# Designing a minibinder against RuvC

The target is the bacterial crossover junction endodeoxyribonuclease RuvC.

Target sequence: MILGIDPGVRKLGYALIKPDNTIVDAGILLQDQKSPTREDQFTRIIQIYDFFEKLIKKHKIQTMCMEKLFFTKFNQNNAEFVYGLRGTLMMLFLKHNIKIKELTPIEVKKYITGTGKAEKHLVQKMVMKIFGLQEMPEYNDAADALAMAYIANKIK

Starting binder sequence: SRAEYERAMEKTKAFMAGKSTLYTASQAVSIMVDALMPDASKKEKEERFLDAIGFVFSVHKRVVSGEQKAVTADDRAALDRILNQ

Backbone model:
């Protein structure tokens, strides 16, 4: 199976698919607190780790694909949290012998829509076409994770 | 031009047959939309692109799964109708 992860400050999107593009699980892990303390951030890292460890134990995951982030995308506090979380997840998957792939936002747009200049809504609509989804409030926030899982399944 | 359109159509058919990538098909469909609608707004082009690529991907799934043996002339004709609507 192939797992896509889109780690954000408030929302982490994930999507687990089979090689035939069957969605096994997809959704978001939401940070509920508006102004999380440092202790809240530590708790969130643990909760996210535990979620993916359970997912790894339940499923045969060969590849995880994560969005490649630029340091300037976030303010300094949010950047520390997101890169710390990314490092934690990379270690978890590597210790389970799961291959890691990374894609930039431009690469995702190019592969899915044929152009790196596409707006996010076009990527979301293409994801719906790829996976045969008709009404997608529940998958809209996971659309980038679904896109990455699809692409990671098609590239070597 | 018409030659550009036909080359893009052949690339799109290759993807429907499972012989190329979504990246190539998306570029090809975009070329066909641009050729047919050079003065249309970005929104109009995107709507036409989405209708066309949705059909293209539906044929791709049927052919790759074996539900459909090959891309047909009717599939080409249906795609032409979508692009020219």

All structures here are computed, and each effect on binding reflects how a structure prediction model rates the interface rather than any measurement.

## Across the two binding helices

Problem: What does p.Ser30Asn/p.Ile53Met do in binder helices 2 and 3?

Solution: It outperforms the start in silico and becomes the parent sequence, the basis for further variants. Ser30 has no consistent partner, whereas the longer Asn30 hydrogen bonds to the backbone of target Thr113. Met53, like isoleucine, rests against target Met126, and binder Phe49 gains contact with Thr113. Either substitution could be responsible.

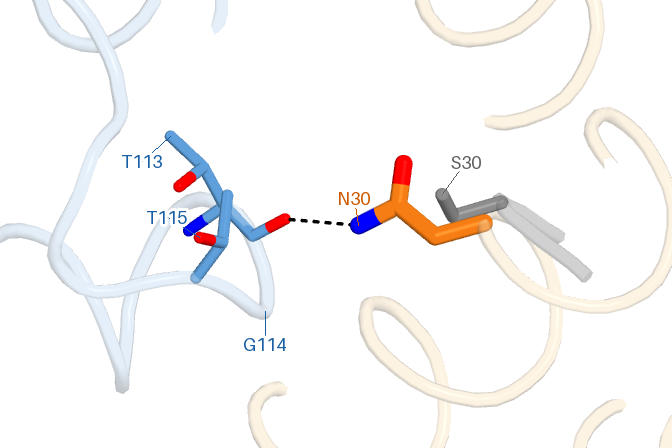
The p.Ser30Asn site, with the old side chain gray, the new one orange, and target Thr113, Gly114 and Thr115 blue. The close-ups each come from a single predicted structure, whose polar contacts are dashed; the text counts only contacts that most of the models share.

Problem: How does p.Phe49Gln fare in helix 3?

Solution: The modelled interaction gets weaker, so Phe49 stays. Its ring lies against target Thr113, Leu122 and Met126. Glutamine trades that packing for a hydrogen bond to the Thr113 backbone, apparently too little compensation on a largely nonpolar patch.

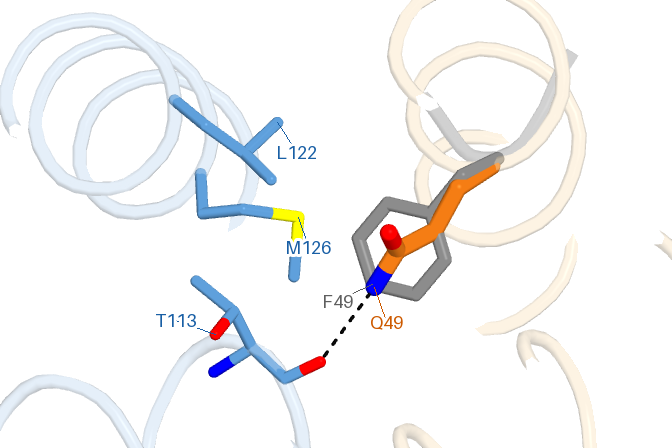
The p.Phe49Gln site with target Thr113, Leu122 and Met126.

Problem: What happens with p.Ser26Met/p.Glu46Met/p.Leu50Trp, which spans both helices?

Solution: It is far inferior by the score, and no reliable binding pose emerges. In the parent sequence, Ser26 hydrogen bonds to the backbone of target Ile112, Glu46 bonds to target His121, and Leu50 nestles among target Leu122, Lys125, Met126 and Lys129. Lost hydrogen bonds and crowding are both plausible causes.

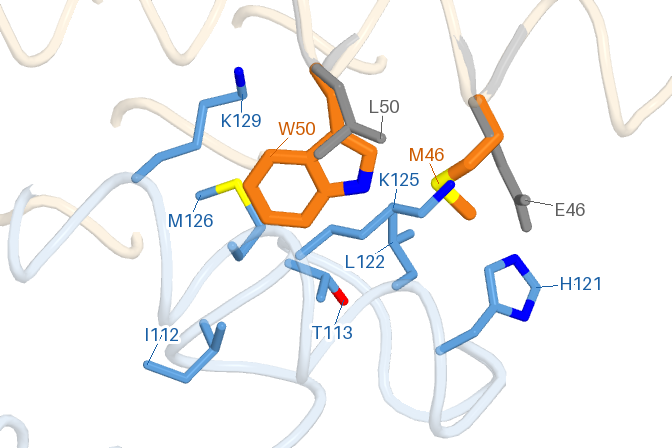
Substitutions p.Leu50Trp/p.Glu46Met laid onto the earlier pose, with target residues including His121, Leu122, Lys125 and Met126.

Problem: And p.Ser26Leu/p.Glu46Gln/p.Lys61Val?

Solution: This variant is predicted to be strongly deleterious and cannot be placed confidently on the target. Leucine lacks the Ser26 hydroxyl, glutamine removes the Glu46 charge, and valine cannot reproduce the hydrogen bond from Lys61 to the backbone of target Ile130. Their separate costs are unresolved here.

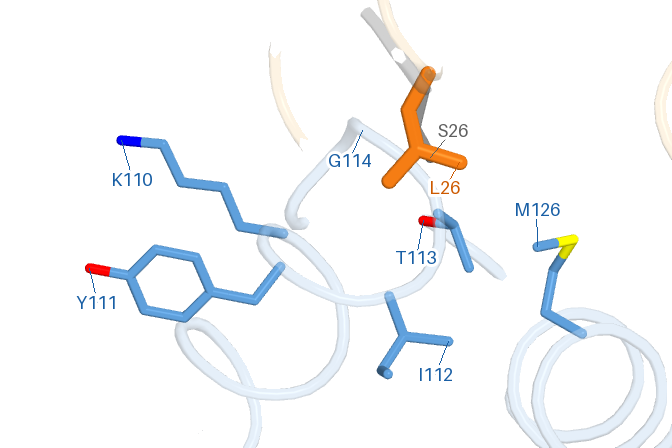
The p.Ser26Leu site with target Lys110 through Gly114 and Met126.

## Around target Tyr111 and Ile130

Problem: What is the effect of p.Tyr23Met in helix 2?

Solution: The modelled interaction gets much stronger, making this the parent sequence. Met23 keeps tyrosine's contacts with target Lys110 and Tyr111 and adds a backbone-to-backbone hydrogen bond with Tyr111, which binder Leu22 no longer touches. Shedding the bulky ring may let the helix settle more comfortably.

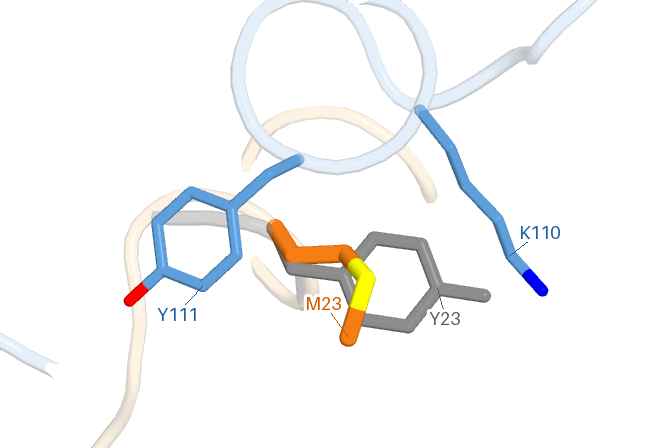
The p.Tyr23Met site beside target Lys110 and Tyr111.

Problem: How does p.Met23Glu/p.Gln27Glu/p.Phe57Leu compare?

Solution: It is superior by the score, and all three substitutions are carried forward. Glu23 retains methionine's contacts and adds a salt bridge to the positively charged target Lys110. Glu27 only grazes target Gly114, where glutamine packed, while Leu57 reaches target Lys129 as well as Ile130. No single substitution can take the credit.

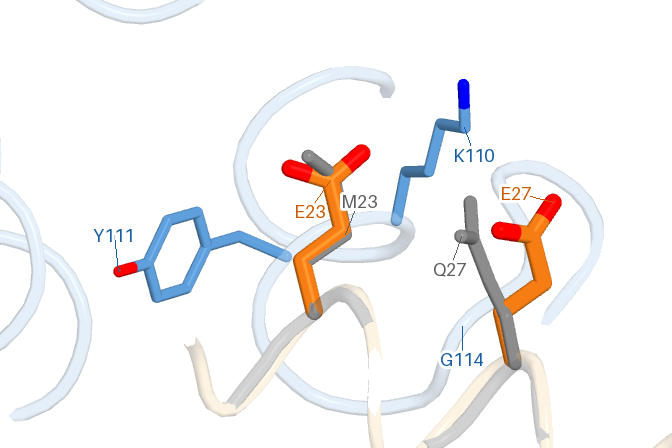
Substitutions p.Met23Glu/p.Gln27Glu with target Lys110, Tyr111 and Gly114.

Problem: What does p.Lys61Ala do in helix 3?

Solution: It is predicted to be neutral, and the parent sequence stands. Alanine gives up hydrogen bonds to the backbones of target Lys129 and Ile130. These may be worth little, or be offset by new contacts from binder Leu22 to target Tyr111 and binder Glu27 to target Lys110.

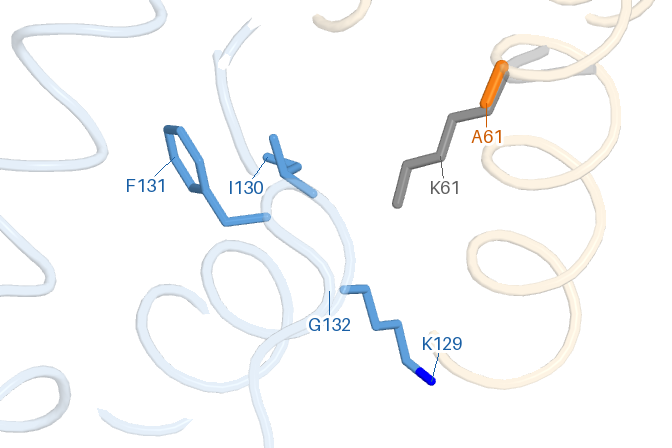
The p.Lys61Ala site with target Lys129 through Gly132.

## Along the target surface from Lys110 to Ile130

Problem: How does p.Ser26His fare in helix 2?

Solution: It underperforms severely in silico, leaving no trustworthy pose. Serine's small hydroxyl bonds to the backbone of target Ile112, beside Thr113. An imidazole ring probably cannot fit so close to the target's main chain.

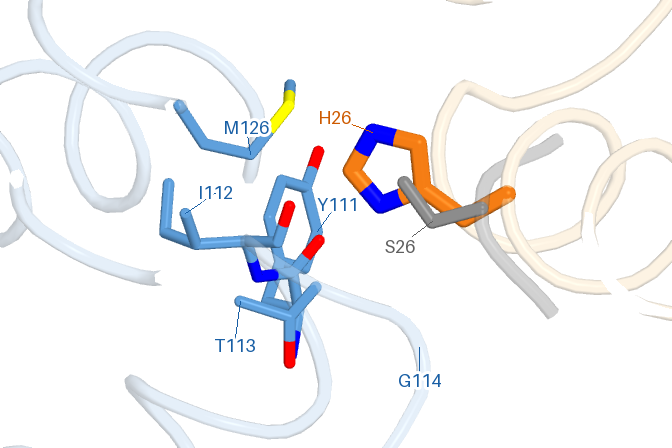
The p.Ser26His site with target Tyr111 through Gly114 and Met126.

Problem: What follows from p.Glu46Leu/p.Lys61Gln in helix 3?

Solution: The pair is predicted to be highly deleterious, and the binder's placement becomes uncertain. Leucine's side chain cannot hydrogen bond to target His121. Because position 61 tolerates alanine, losing Glu46 is the likelier cause.

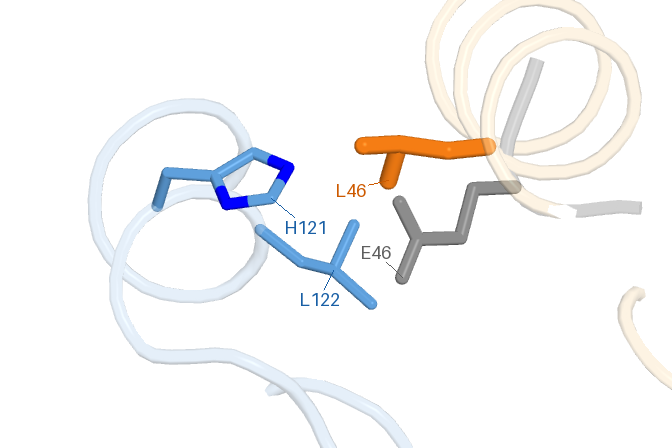
The p.Glu46Leu site beside target His121 and Leu122.

Problem: What about p.Leu57Gln/p.Lys61Ser in the same helix?

Solution: The modelled interaction gets much weaker, and the binder shifts. Gln57 bonds to the backbone of target Ile112 instead of covering Lys129 and Ile130, while Ser61 merely brushes target Asn21. Binder Leu22 leaves target Ile112, Ile130 and Tyr150 for Tyr111 and Gly114. A nonpolar residue at position 57 may help hold the helices in place.

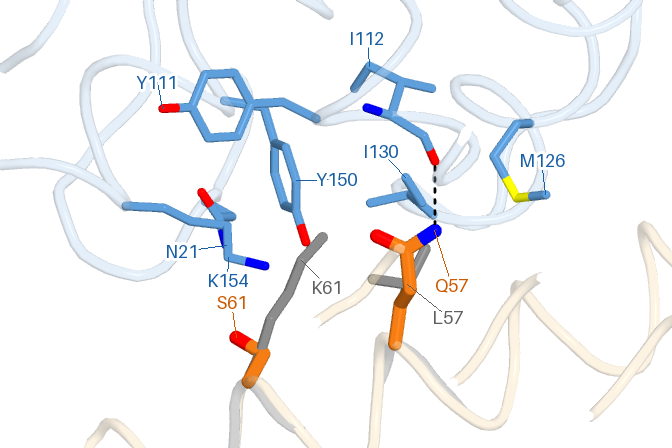
Substitutions p.Leu57Gln/p.Lys61Ser, with the old binder laid onto the new pose near target Asn21, Ile112, Ile130 and Tyr150.

Problem: What does p.Ser26Leu do alone?

Solution: It is far inferior by the score. Leucine touches target Ile112, Thr113 and Gly114 but loses serine's hydrogen bond. Binder Leu22 also lets go of target Ile112, and binder Glu23 of target Lys110, suggesting that the added bulk displaces its neighbours.

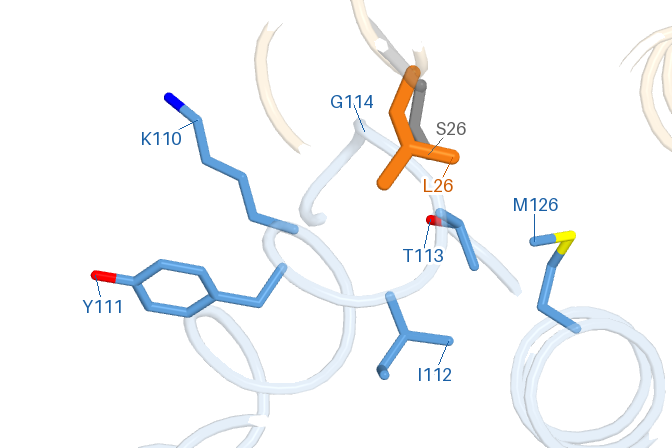
The p.Ser26Leu site facing target Lys110 through Gly114 and Met126.

Problem: How does p.Glu23Asp/p.Glu27Ala, shortening two helix 2 side chains, compare?

Solution: It performs about equally in silico and is not adopted. Asp23 still leans on target Tyr111 but loses the backbone hydrogen bond and the salt bridge to target Lys110, so neither appears essential. Ala27, like glutamate, hardly meets target Gly114.

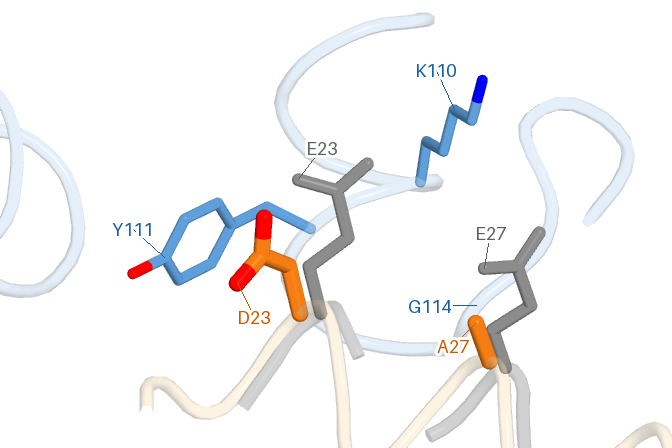
Substitutions p.Glu23Asp/p.Glu27Ala with target Lys110, Tyr111 and Gly114.

Problem: What happens with p.Leu22Ser/p.Ser26Thr/p.Asn30His along helix 2?

Solution: It underperforms by a wide margin in silico. Ser22 only skims the target, where leucine packed against Ile112, Ile130 and Tyr150. Thr26 bonds to the target backbone at Gly114 rather than Ile112, while His30 keeps the bond to Thr113. Lost hydrophobic packing and the redirected hydroxyl may both contribute.

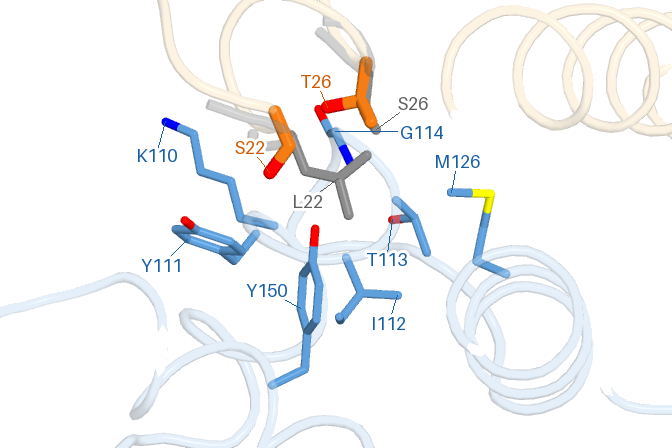
Substitutions p.Ser26Thr/p.Leu22Ser with target Lys110 through Gly114, Met126 and Tyr150.

Problem: And p.Phe49Tyr/p.Leu50Ala/p.Met53Trp along helix 3?

Solution: The prediction is strongly deleterious, with no dependable pose. All three parent residues touch target Met126. Adding a hydroxyl, trimming a leucine and inserting a large indole probably spoils the fit of this nonpolar cluster, though the effects cannot be separated.

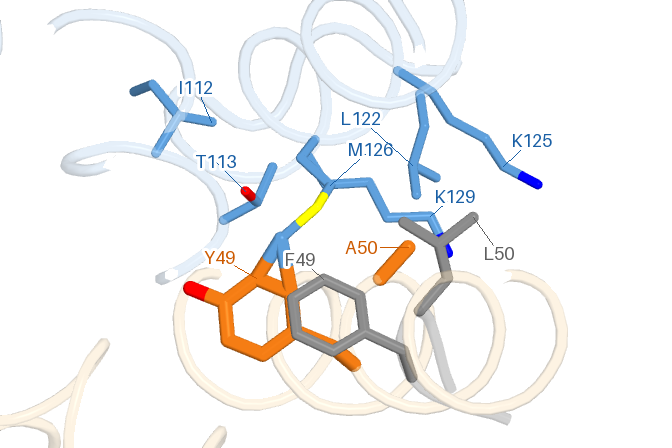
Substitutions p.Leu50Ala/p.Phe49Tyr with target residues including Thr113, Leu122 and Met126.

Problem: Where does p.Leu22Tyr/p.Glu27Lys/p.Phe49Met rank?

Solution: By the score, it is greatly inferior. Tyr22 keeps leucine's partners and adds contacts, but Met49 loses target Leu122 and Met126, and binder Glu23 disengages from target Lys110. Lys27 remains at the fringe of target Gly114. The thinner packing at position 49 echoes p.Phe49Gln and may explain part of the drop.

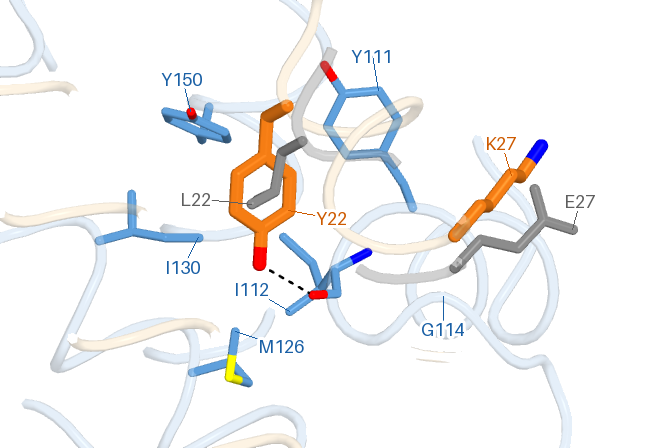
Substitutions p.Leu22Tyr/p.Glu27Lys with target residues including Ile112, Gly114, Ile130 and Tyr150.

## Facing target Gly114, His121 and Lys129

Problem: What is the effect of p.Glu27Asp in helix 2?

Solution: The modelled interaction is essentially unchanged, so Glu27 stays. Both acids make only glancing contact with target Gly114, consistent with a peripheral position.

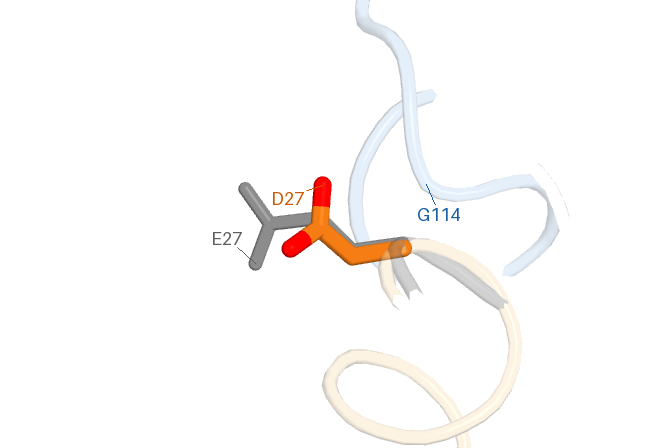
The p.Glu27Asp site beside target Gly114.

Problem: How does p.Glu46Ile fare in helix 3?

Solution: It underperforms heavily in silico. Isoleucine loses the hydrogen bond to target His121 and scarcely reaches Leu122. This variant isolates position 46, where glutamate's length and polar tip seem to suit the histidine far better than a branched hydrocarbon does.

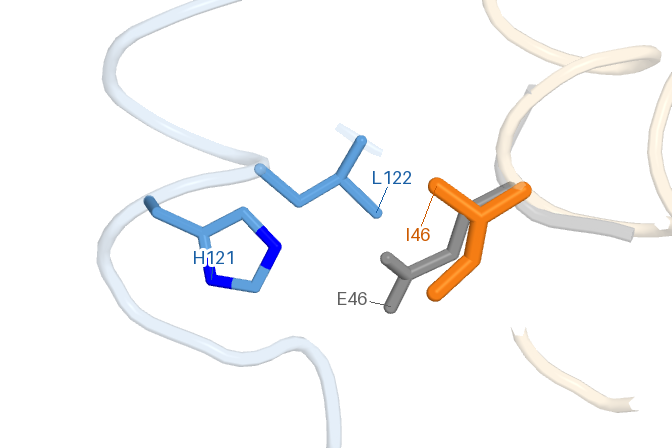
The p.Glu46Ile site with target His121 and Leu122.

Problem: What does p.Glu46Tyr/p.Leu57Lys do?

Solution: It is predicted to be severely deleterious and yields no convincing pose. A bulky ring replaces the carboxylate that bonds to target His121, and lysine brings positive charge to where leucine packed against target Lys129 and Ile130. Either could account for the loss.

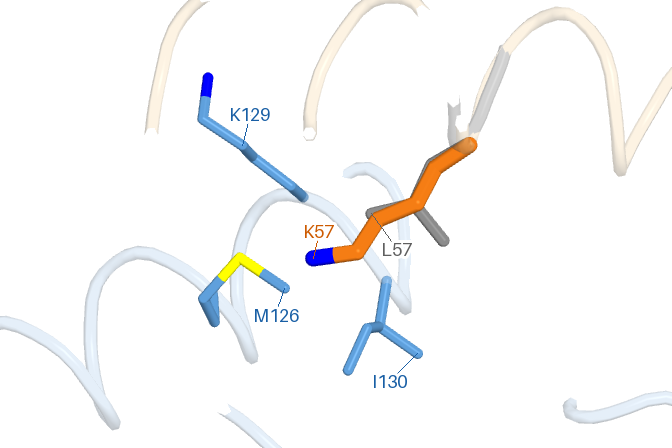
Substitution p.Leu57Lys laid onto the earlier pose, with target Met126, Lys129 and Ile130.

## What RuvC wants from a binder

The best design carries p.Tyr23Glu/p.Gln27Glu/p.Ser30Asn/p.Ile53Met/p.Phe57Leu. It far outperforms the start in silico, and its interface is predicted with confidence.

Final sequence: SRAEYERAMEKTKAFMAGKSTLETASEAVNIMVDALMPDASKKEKEERFLDAMGFVLSVHKRVVSGEQKAVTADDRAALDRILNQ

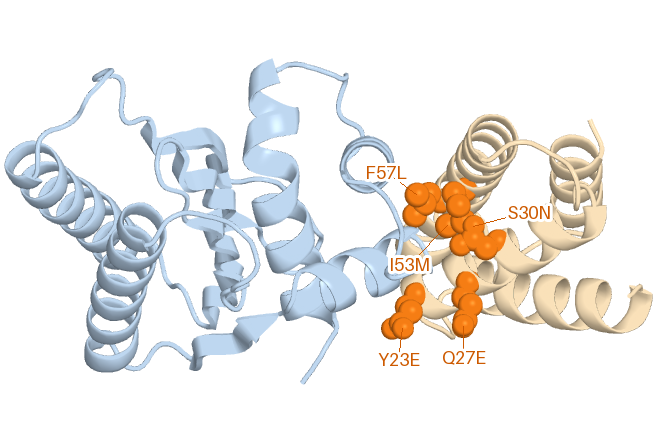
The final complex, with the target pale blue, the binder pale orange and side chains that differ from the start as orange spheres.

The predictions favor a nonpolar core flanked by well-placed hydrogen bonds. Single substitutions give the clearest support to three binder residues: small Ser26 against the target Ile112 backbone, Glu46 reaching target His121, and aromatic Phe49 over target Thr113, Leu122 and Met126.

Combined variants suggest keeping binder Leu22, Leu50, Met53 and Leu57 nonpolar against the target surface around Ile112, Met126 and Ile130, with Asn30 bonding to the target backbone. Binder Lys42 forms a salt bridge with target Glu119, though no variant tests it. Position 23 does well with methionine, glutamate or aspartate, and positions 27 and 61 appear to allow some freedom.

The predictions disfavor tyrosine at binder position 23, bulk at 26, a hydrophobic residue at 46, and a polar one at 49 or, less certainly, at 22 or 57.